# A nanobody interface with a STAS domain-containing protein

The target is a STAS domain-containing protein from Gammaproteobacteria.

Target sequence: MLEIKQNGAVLQFVGELNCHTVVAHWPFKLLATMPKQAVFDLGGLLHVDTAGLAWLIQQLAKAQQLGISLKFQQMPEQLRSLANVSDVLALLPTD

Starting nanobody, numbered sequentially along the chain: DVQLVESGGGLVQPGGSLRLSCAASESIASINSLAWYRQGPGEQRELVAVILRGGNTIYADSVKGRFTISRDNAKNMVYLLMSNLRPEDTAVYYCNRGFERPWGQGTQVTVSS

The predicted pose of the binder on its target:
């Protein structure tokens, strides 16, 4: 179960971001409609797996192609740890 | 670390109501996401409802309109009000904050005539 709620330039993620939930957001059509400065608020996440992490990285690449400055906020420690062991932590746009 | 203890389960008839409680050992005011999960016989644990610090909620499609999650930060409690219960709601219910946090004992809900 995952819901992505828009509040202006902020997308609030709530629930689980994993191989089962990313399918409904592939492609992520909402990204192309975001302002030029957009934020993913990840503080509502309860679980993220490697498919969820790969999906987040794909959104960063797509945002760059669209000229959107995308930032992550409230990244859970466990997501940070997953990104670190996957050798992609430096790619994530926190602060 | 915050310990979460579930209670309020029991045997209820189809169409009945039940309120589950989750008592926290420490303040939950700073915990952003609090959730109820359930695990039916022979099934994997599934997310049922989430409540954020700001009061926003989400629900699994199977329980929308029947279940209501709430939190009382002053009492360090999370609740799940279950209405119009069905046999498929039979499960052990768990309260958790996600991300590999330890699971409690859970509370059994049995919906049977």
């Amino acid at each position: 179960m995952l819901e992505i709620k828009q509040n202006g330039a902020v997308l609030q993620f709530v629930g689980e971001l994993n191989c089962h939930t990313v399918v409904a957001h592939w492609p992520f059509k909402l990204l192309a409609t975001m302002p030029k400065q957009a934020v993913f608020d990840l503080g509502g996440l309860l679980h993220v797996d490697t498919a969820g992490l790969a999906w987040l990285i794909q959104q960063l690449a797509k945002a760059q192609q669209l000229g959107i400055s995308l930032k992550f906020q409230q990244m859970p420690e466990q997501l940070r740890s997953l990104a670190n062991v996957s050798d992609v932590l430096a790619l994530l746009p926190t602060d | 670390d915050v310990q979460l203890v579930e209670s309020g389960g029991g045997l209820v008839q189809p169409g009945g109501s039940l309120r589950l409680s989750c008592a926290a050992s420490e303040s939950i005011a700073s915990i952003n996401s609090l959730a109820w999960y359930r695990q039916g016989p022979g099934e994997q644990r599934e997310l049922v409802a989430v409540i954020l610090r700001g009061g926003n909620t989400i629900y699994a499609d199977s329980v929308k309109g029947r279940f209501t999650i709430s939190r009382d930060n002053a009492k360090n409690m999370v609740y799940l009000l279950m209405s119009n219960l069905r046999p498929e709601d039979t499960a052990v219910y768990y309260c958790n904050r996600g991300f590999e946090r330890p699971w409690g004992q859970g509370t059994q809900v049995t919906v049977s005539s």

Every structure and outcome here is a computed prediction, not a laboratory measurement.

## Around target Val14 and Leu46

Are the binder's CDR2 substitutions Val50 to Tyr and Leu52 to Thr expected to increase its affinity for the target?

Result: No; a large decrease is expected. Val50 originally rests against target Val14 and Leu46, and Leu52 against target Gln12 and Val14. The candidate has no reliable placement. Tyrosine may crowd this nonpolar patch while threonine covers less of it.

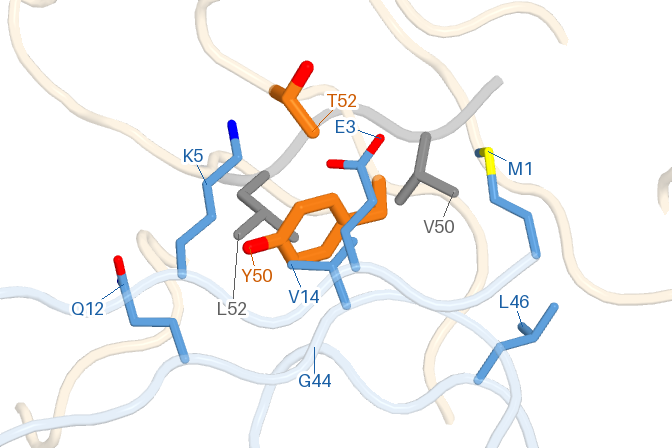
Val50 to Tyr and Leu52 to Thr near target Gln12, Val14 and Leu46, with old side chains gray, new ones orange and target residues blue. Throughout, dashed lines are the polar contacts of just the one model drawn; the text follows the consensus of the predictions, so the two can differ.

Is the binder predicted to bind less well than the running best with Asn32 to Ile and Ser33 to Leu in CDR1, plus Phe99 to Leu in CDR3?

Result: Yes, much weaker binding is predicted. Before the change, Asn32 hydrogen-bonds to the backbone of target Gly43, Ser33 meets target Gly44 and Leu46, and Phe99 lies against target Leu45 through Val48, Pro76 and Gln78. No convincing complex emerges afterward, so the responsible substitution is unclear.

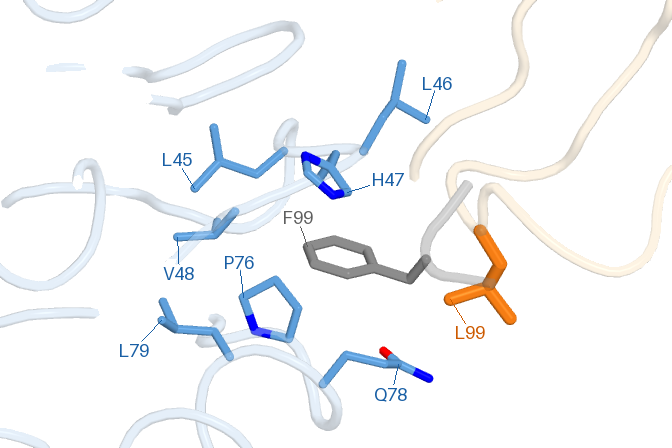
Phe99 to Leu, overlaid on the earlier pose, near target Leu46, His47 and Pro76.

Is a binder with Ala35 to Ile, Tyr59 to Leu and Phe99 to Met expected to hold the target more tightly?

Result: Seemingly not; its predicted grip loosens greatly and its position becomes uncertain. Ala35 in CDR1 sits against target Leu46, where branched isoleucine may not fit, whereas Tyr59 in CDR2 only grazes target Met1. Losing the Phe99 ring could also matter.

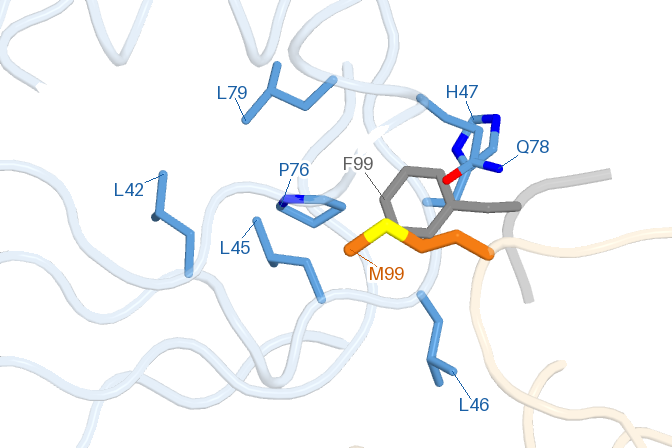
Phe99 to Met, overlaid on the earlier pose, near target Leu45, His47 and Gln78.

Is the Ser33 to Ala candidate predicted to be a better binder than the running best?

Result: Yes, it is predicted to be better, and it becomes the running best. Alanine touches target Gly44 and Leu46 just as serine does. Removing the hydroxyl plausibly avoids burying a polar group that lacks a hydrogen-bond partner on the target, while keeping the side chain small.

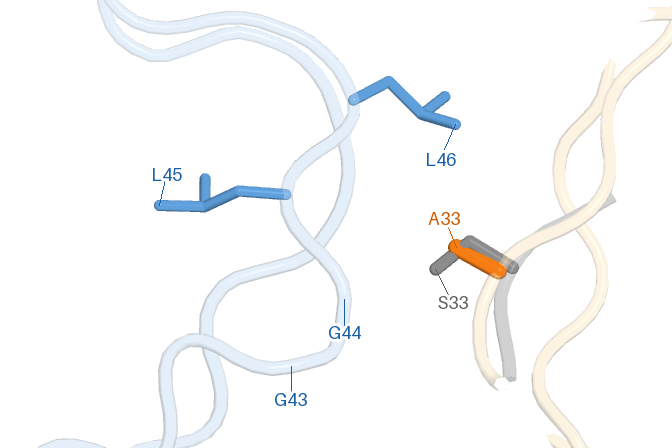
Ser33 to Ala beside target Gly44 and Leu46.

Does Leu52 to Phe weaken or strengthen the binder's predicted association with the target?

Result: It greatly weakens the modelled association. Leu52 now lies against target Val14 and Gly44, and with phenylalanine the binder finds no dependable docking position. Both side chains are hydrophobic, which suggests that the ring's size or rigidity is the difficulty.

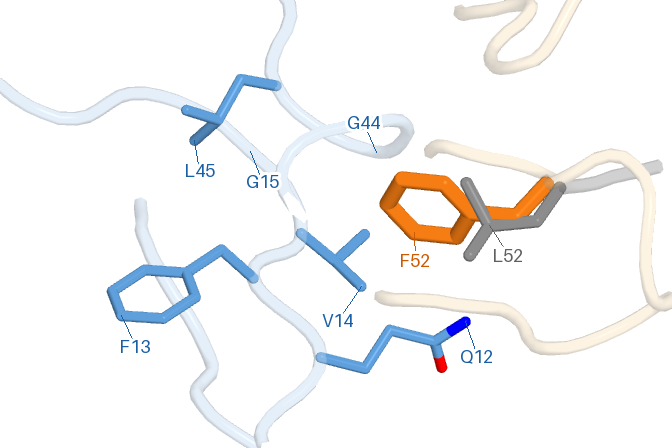
Leu52 to Phe, overlaid on the earlier pose, near target Val14 and Gly44.

What do binder substitutions Ala35 to Thr, Val50 to Ile and Tyr59 to Phe do to the interaction?

Result: They are predicted to loosen it severely, leaving no well-defined complex. Ala35 and Val50 both press on target Leu46, so enlarging them together may overfill the space around it. Tyr59, which loses its hydroxyl, has only a marginal contact with target Met1 beforehand.

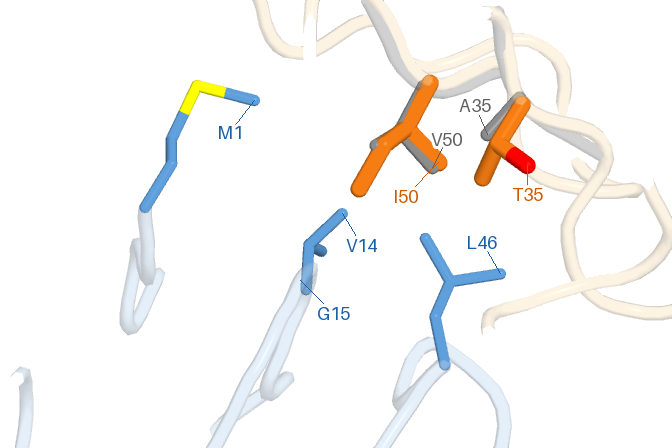
Val50 to Ile and Ala35 to Thr, overlaid on the earlier pose, near target Val14 and Leu46.

Are Leu52 to Phe and Phe99 to Glu expected to increase the binder's affinity?

Result: No; a steep decrease is expected, with no trustworthy placement. Glutamate would put a charge where Phe99 meets largely nonpolar target residues, including Leu45, Val48 and Pro76. However, Phe52 is already very damaging alone, so glutamate's own effect cannot be judged.

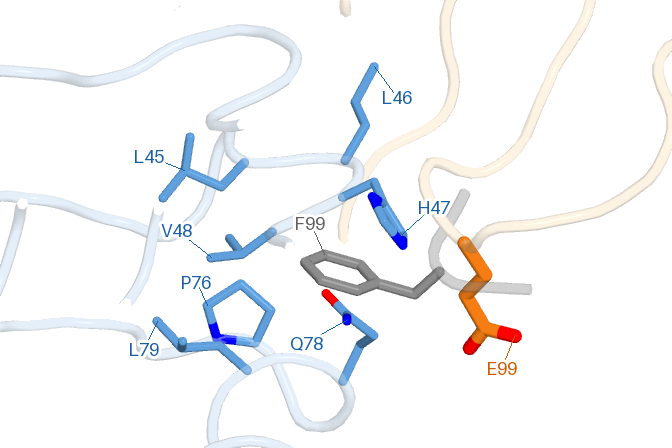
Phe99 to Glu near target Leu45, Val48 and Pro76.

## The rim and the central patch

Would the candidate with Asn56 to Ser in CDR2 and Arg101 to Tyr in CDR3 be expected to bind less well than the running best?

Result: No; better binding is expected, and both substitutions carry forward. Asn56 hydrogen-bonds to target Gln12, whereas serine only brushes target Lys5 and Gln12. Binder residue 101 skims target Gln78 either way. These contacts do not explain the gain.

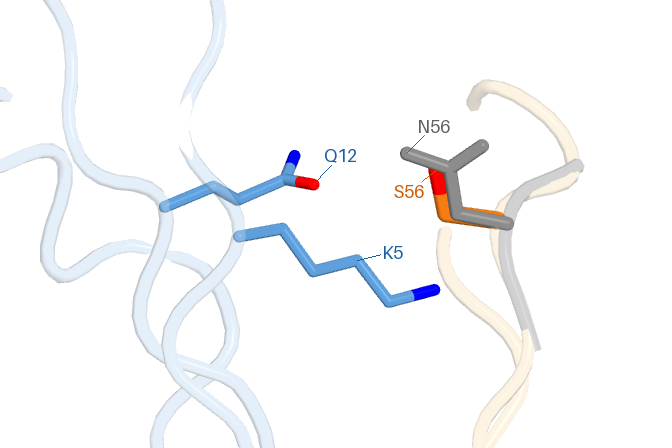
Asn56 to Ser beside target Lys5 and Gln12.

Is the Val50 to Trp candidate predicted to hold on to the target more tightly?

Result: Seemingly not; its computed grip is far looser, and the binder cannot be placed with confidence. Valine fits against target Val14 and Leu46, where the much larger indole ring probably lacks room, consistent with the earlier candidate containing Tyr50.

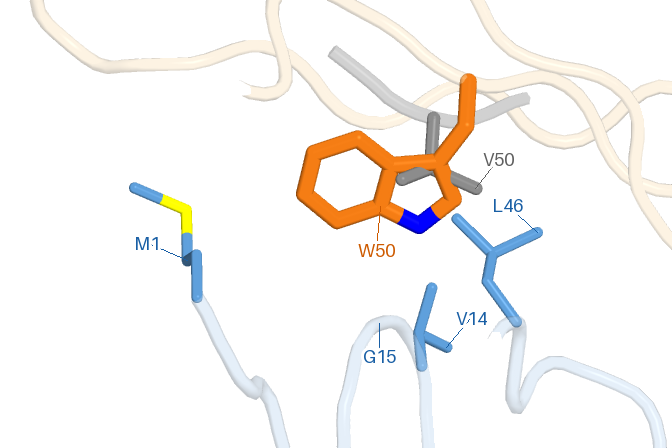
Val50 to Trp near target Met1, Val14 and Leu46.

Is the version with Ala33 to Pro, Phe99 to Tyr and Tyr101 to Glu expected to be a better binder than the running best?

Result: No, it is predicted to be far poorer. Pro33 retains the contacts with target Gly44 and Leu46. Tyr99 keeps a backbone hydrogen bond with target Leu46 and adds a bond to the Leu45 backbone, but its packing shrinks to target Pro76 and Gln78. Glu101 makes no lasting contact. Elsewhere, binder Leu52 leaves target Gly44 and binder Leu47 reaches target Gly15. Lost packing may outweigh the additions.

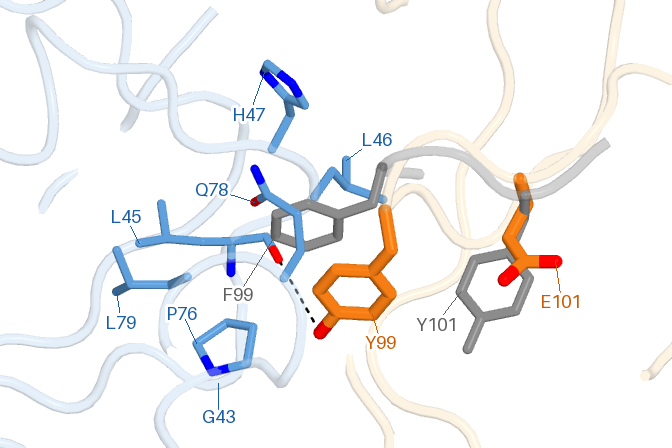
Phe99 to Tyr and Tyr101 to Glu near target Leu45, Pro76 and Gln78.

Do Ala33 to Val, Gly98 to Ala and Tyr101 to Gln weaken or strengthen the binder's modelled association?

Result: They sharply weaken it in the prediction, which settles on no clear arrangement. Ala33 rests on target Gly44 and Leu46, and Gly98 in CDR3 just reaches that leucine, so added bulk at either position could push the chains apart. The replaced Tyr101 only grazes target Gln78.

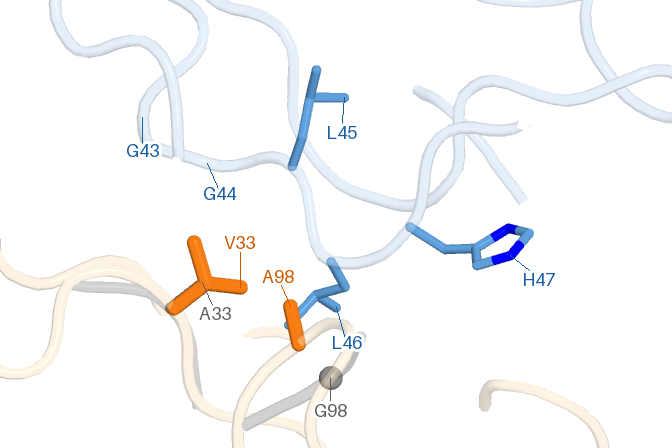
Ala33 to Val and Gly98 to Ala, overlaid on the earlier pose, near target Gly44 and Leu46.

## Around target Glu3, Glu16 and His47

What do Ile58 to Ser in CDR2, with Phe99 to Arg and Glu100 to Leu in CDR3, do to the interaction?

Result: They tighten the predicted interaction, and all three join the running best. Ser58 gives up isoleucine's contact with target Met1, stays against target Glu3 and Val14, and hydrogen-bonds to Glu3. Arg99 trades phenylalanine's broad packing and backbone hydrogen bond for a salt bridge with target Glu16, while still touching target His47. Leu100 covers target His47 and Gln78, whereas glutamate has no stable contact.

Binder Tyr37 also gains a hydrogen bond to target Glu16, and binder Leu47 and Val50 reach target Gly15 and Met1, respectively. Better pairing with the target's acidic groups is a plausible explanation, although no substitution is isolated.

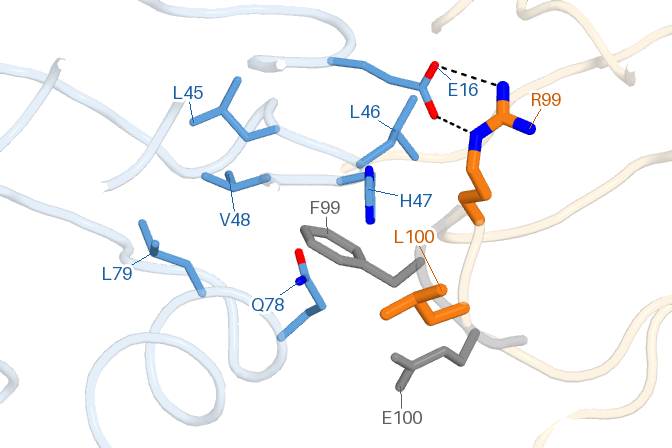
Phe99 to Arg and Glu100 to Leu near target Glu16, His47 and Gln78.

Are Asn32 to Gly and Ser58 to Val expected to increase the binder's affinity?

Result: No; a large decrease is expected. Gly32 loses the hydrogen bond to the backbone of target Gly43. Val58 touches target Met1, Glu3 and Val14 but has no hydroxyl to offer Glu3. Binder Val50 also leaves target Met1, and the running best's hydrogen bond from Ser56 to target Lys5 disappears. The combined loss of polar anchors probably matters.

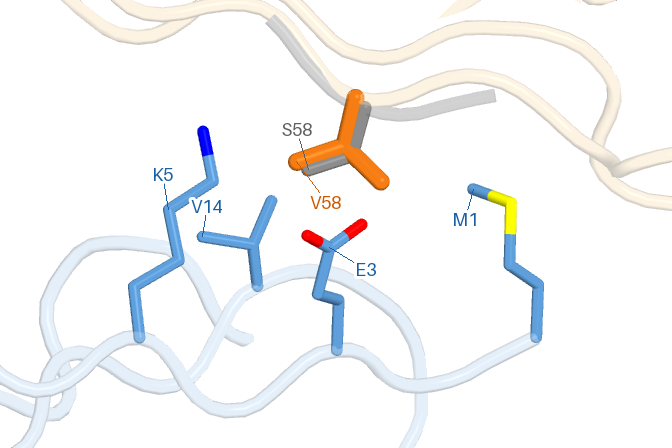
Ser58 to Val near target Met1, Glu3 and Val14.

Would a binder with Ala33 to Leu, Arg53 to Lys and Arg99 to Leu be expected to bind less well than the running best?

Result: Yes, far weaker binding is predicted, and the binder docks differently. Leu33 meets target Ala54, Lys53 in CDR2 meets target Asp87 instead of skimming Gln74, and Leu99 brushes target Gln58. Crowding beside target Gly44 and Leu46, together with losing the salt bridge to target Glu16, may disfavor the original site.

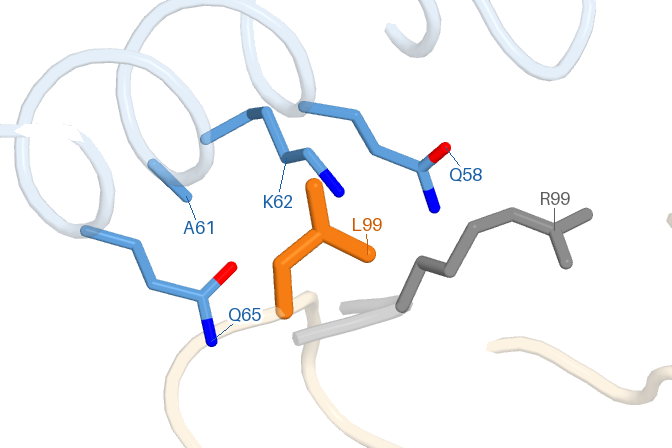
Arg99 to Leu near target Gln58, Ala61 and Lys62, with the earlier binder overlaid on the candidate's pose.

Do Ser58 to Lys, Arg99 to Tyr and Tyr101 to Arg weaken or strengthen the binder's predicted association?

Result: They greatly weaken the computed association. Lys58 lies against target Met1, Glu3 and Val14, yet forms no salt bridge to replace serine's hydrogen bond. Tyr99 bonds to the backbone of target Leu46 and touches target His47 and Gln78, but loses the pairing with target Glu16. Binder residue 101 remains disengaged. Binder Ser56 and Thr57 both lose hydrogen bonds to target Lys5, again suggesting that packing does not compensate for these polar links.

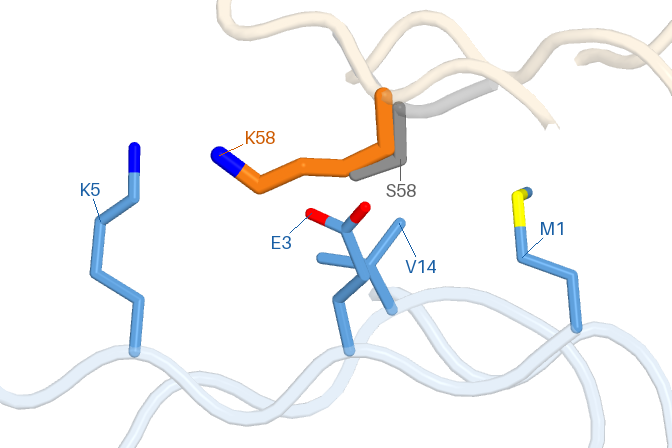
Ser58 to Lys near target Glu3, Lys5 and Val14.

## The CDR2 face

Is the candidate with Val50 to Gln, Leu52 to Ile and Leu100 to Thr expected to be a better binder than the running best?

Result: No, it is predicted to be poorer. Gln50 adds hydrogen bonds to the backbones of target Gly15 and Gly44 but leaves target Met1. Ile52 slips off target Val14 and only grazes Gln12 and Gly44, while Thr100 keeps target Gln78 but loses His47. Binder Ala33 and Ser58 lose some packing too. The new bonds apparently cannot offset the looser fit.

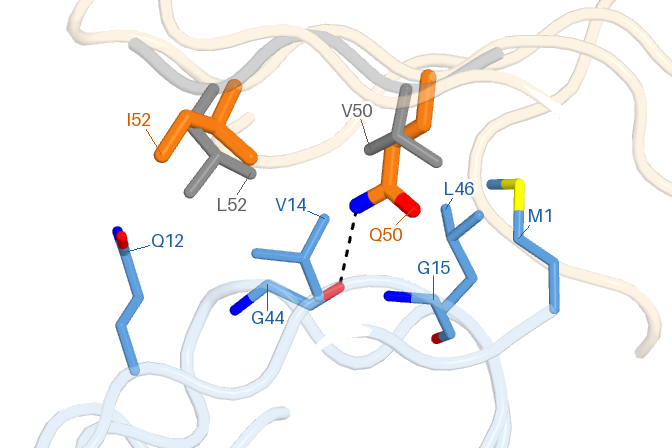
Val50 to Gln and Leu52 to Ile near target Val14, Gly15 and Gly44.

Do Leu52 to Met and Ser56 to Trp weaken or strengthen the binder's modelled association?

Result: They are predicted to weaken it. Met52 preserves the contacts with target Val14 and Gly44. Trp56 leans on target Lys5 and Gln12 but gives up serine's hydrogen bond to Lys5, and binder Ser58 loses packing against target Glu3. Disturbing this polar edge may be the cost, though methionine could contribute.

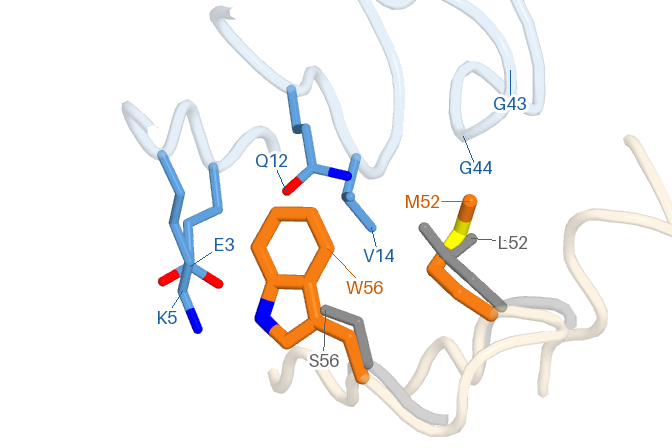
Leu52 to Met and Ser56 to Trp near target Lys5, Gln12 and Val14.

What does the binder substitution Tyr59 to Leu do to the interaction?

Result: Nothing notable; the modelled interaction holds, and the running best is unchanged. Tyrosine only skims target Met1, and leucine only skims target Met1 and Glu3, so the ring appears to contribute little.

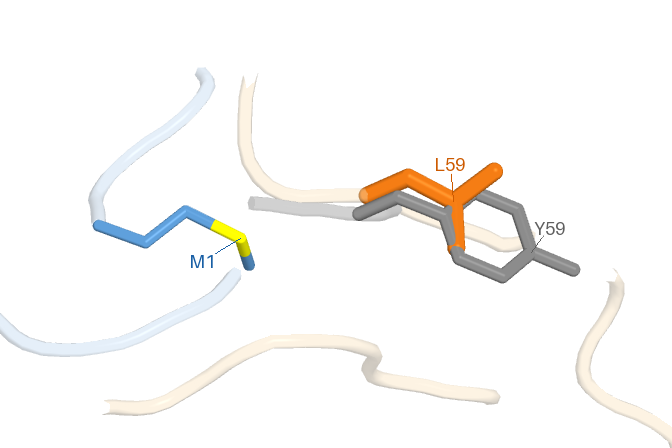
Tyr59 to Leu beside target Met1.

Are Val50 to Thr and Tyr59 to Asn expected to increase the binder's affinity?

Result: No; little change is expected, and neither is kept. Thr50 stays against target Val14 and Leu46 while losing Met1, and Asn59 remains at the fringe near target Met1 and Glu3. Threonine closely matches valine's shape, which probably explains why it is tolerated.

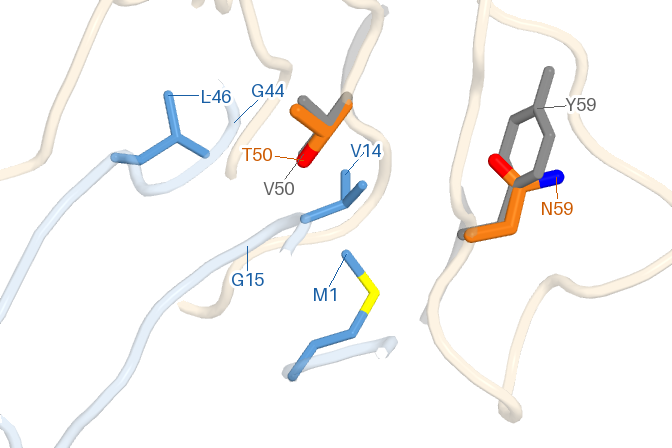
Val50 to Thr and Tyr59 to Asn near target Met1, Val14 and Leu46.

## The whole interface

The best design overall carries Ser33 to Ala, Asn56 to Ser, Ile58 to Ser, Phe99 to Arg, Glu100 to Leu and Arg101 to Tyr. It is predicted to bind far better than the starting nanobody, with a confidently modelled interface.

Final sequence: DVQLVESGGGLVQPGGSLRLSCAASESIASINALAWYRQGPGEQRELVAVILRGGSTSYADSVKGRFTISRDNAKNMVYLLMSNLRPEDTAVYYCNRGRLYPWGQGTQVTVSS

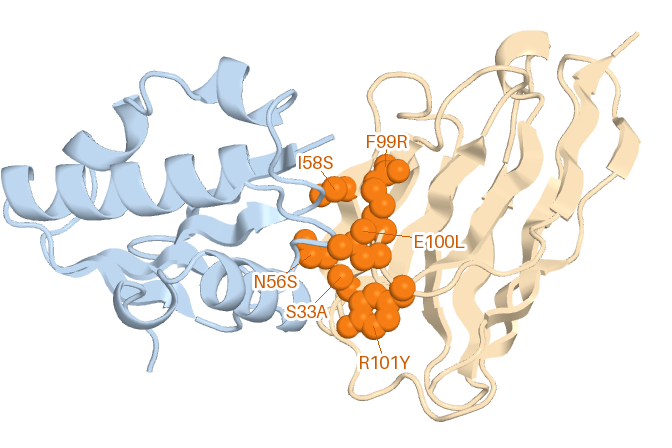
The final complex, with the target pale blue, the binder pale orange and side chains that differ from the start as orange spheres.

The predictions favor a compact, mostly nonpolar binder surface over target Val14, Gly44 and Leu46: alanine at positions 33 and 35, a valine-sized residue at 50 and leucine at 52, supported by framework Leu47.

Around that centre, they favor specific polar partners. Binder Asn32 bonds to target Gly43, Ser56 and the Thr57 backbone to target Lys5, Ser58 to target Glu3, and Tyr37 and Arg99 to target Glu16. Binder Leu100 adds nonpolar cover over target His47 and Gln78, while position 59 tolerates change. Most of these preferences come from combined substitutions, so individual contributions remain uncertain.

The predictions argue most directly against aromatic rings at binder positions 50 and 52. They also suggest avoiding extra bulk at 33 and 35, and preserving the polar links to target Glu3, Lys5 and Glu16 rather than trading them for packing alone.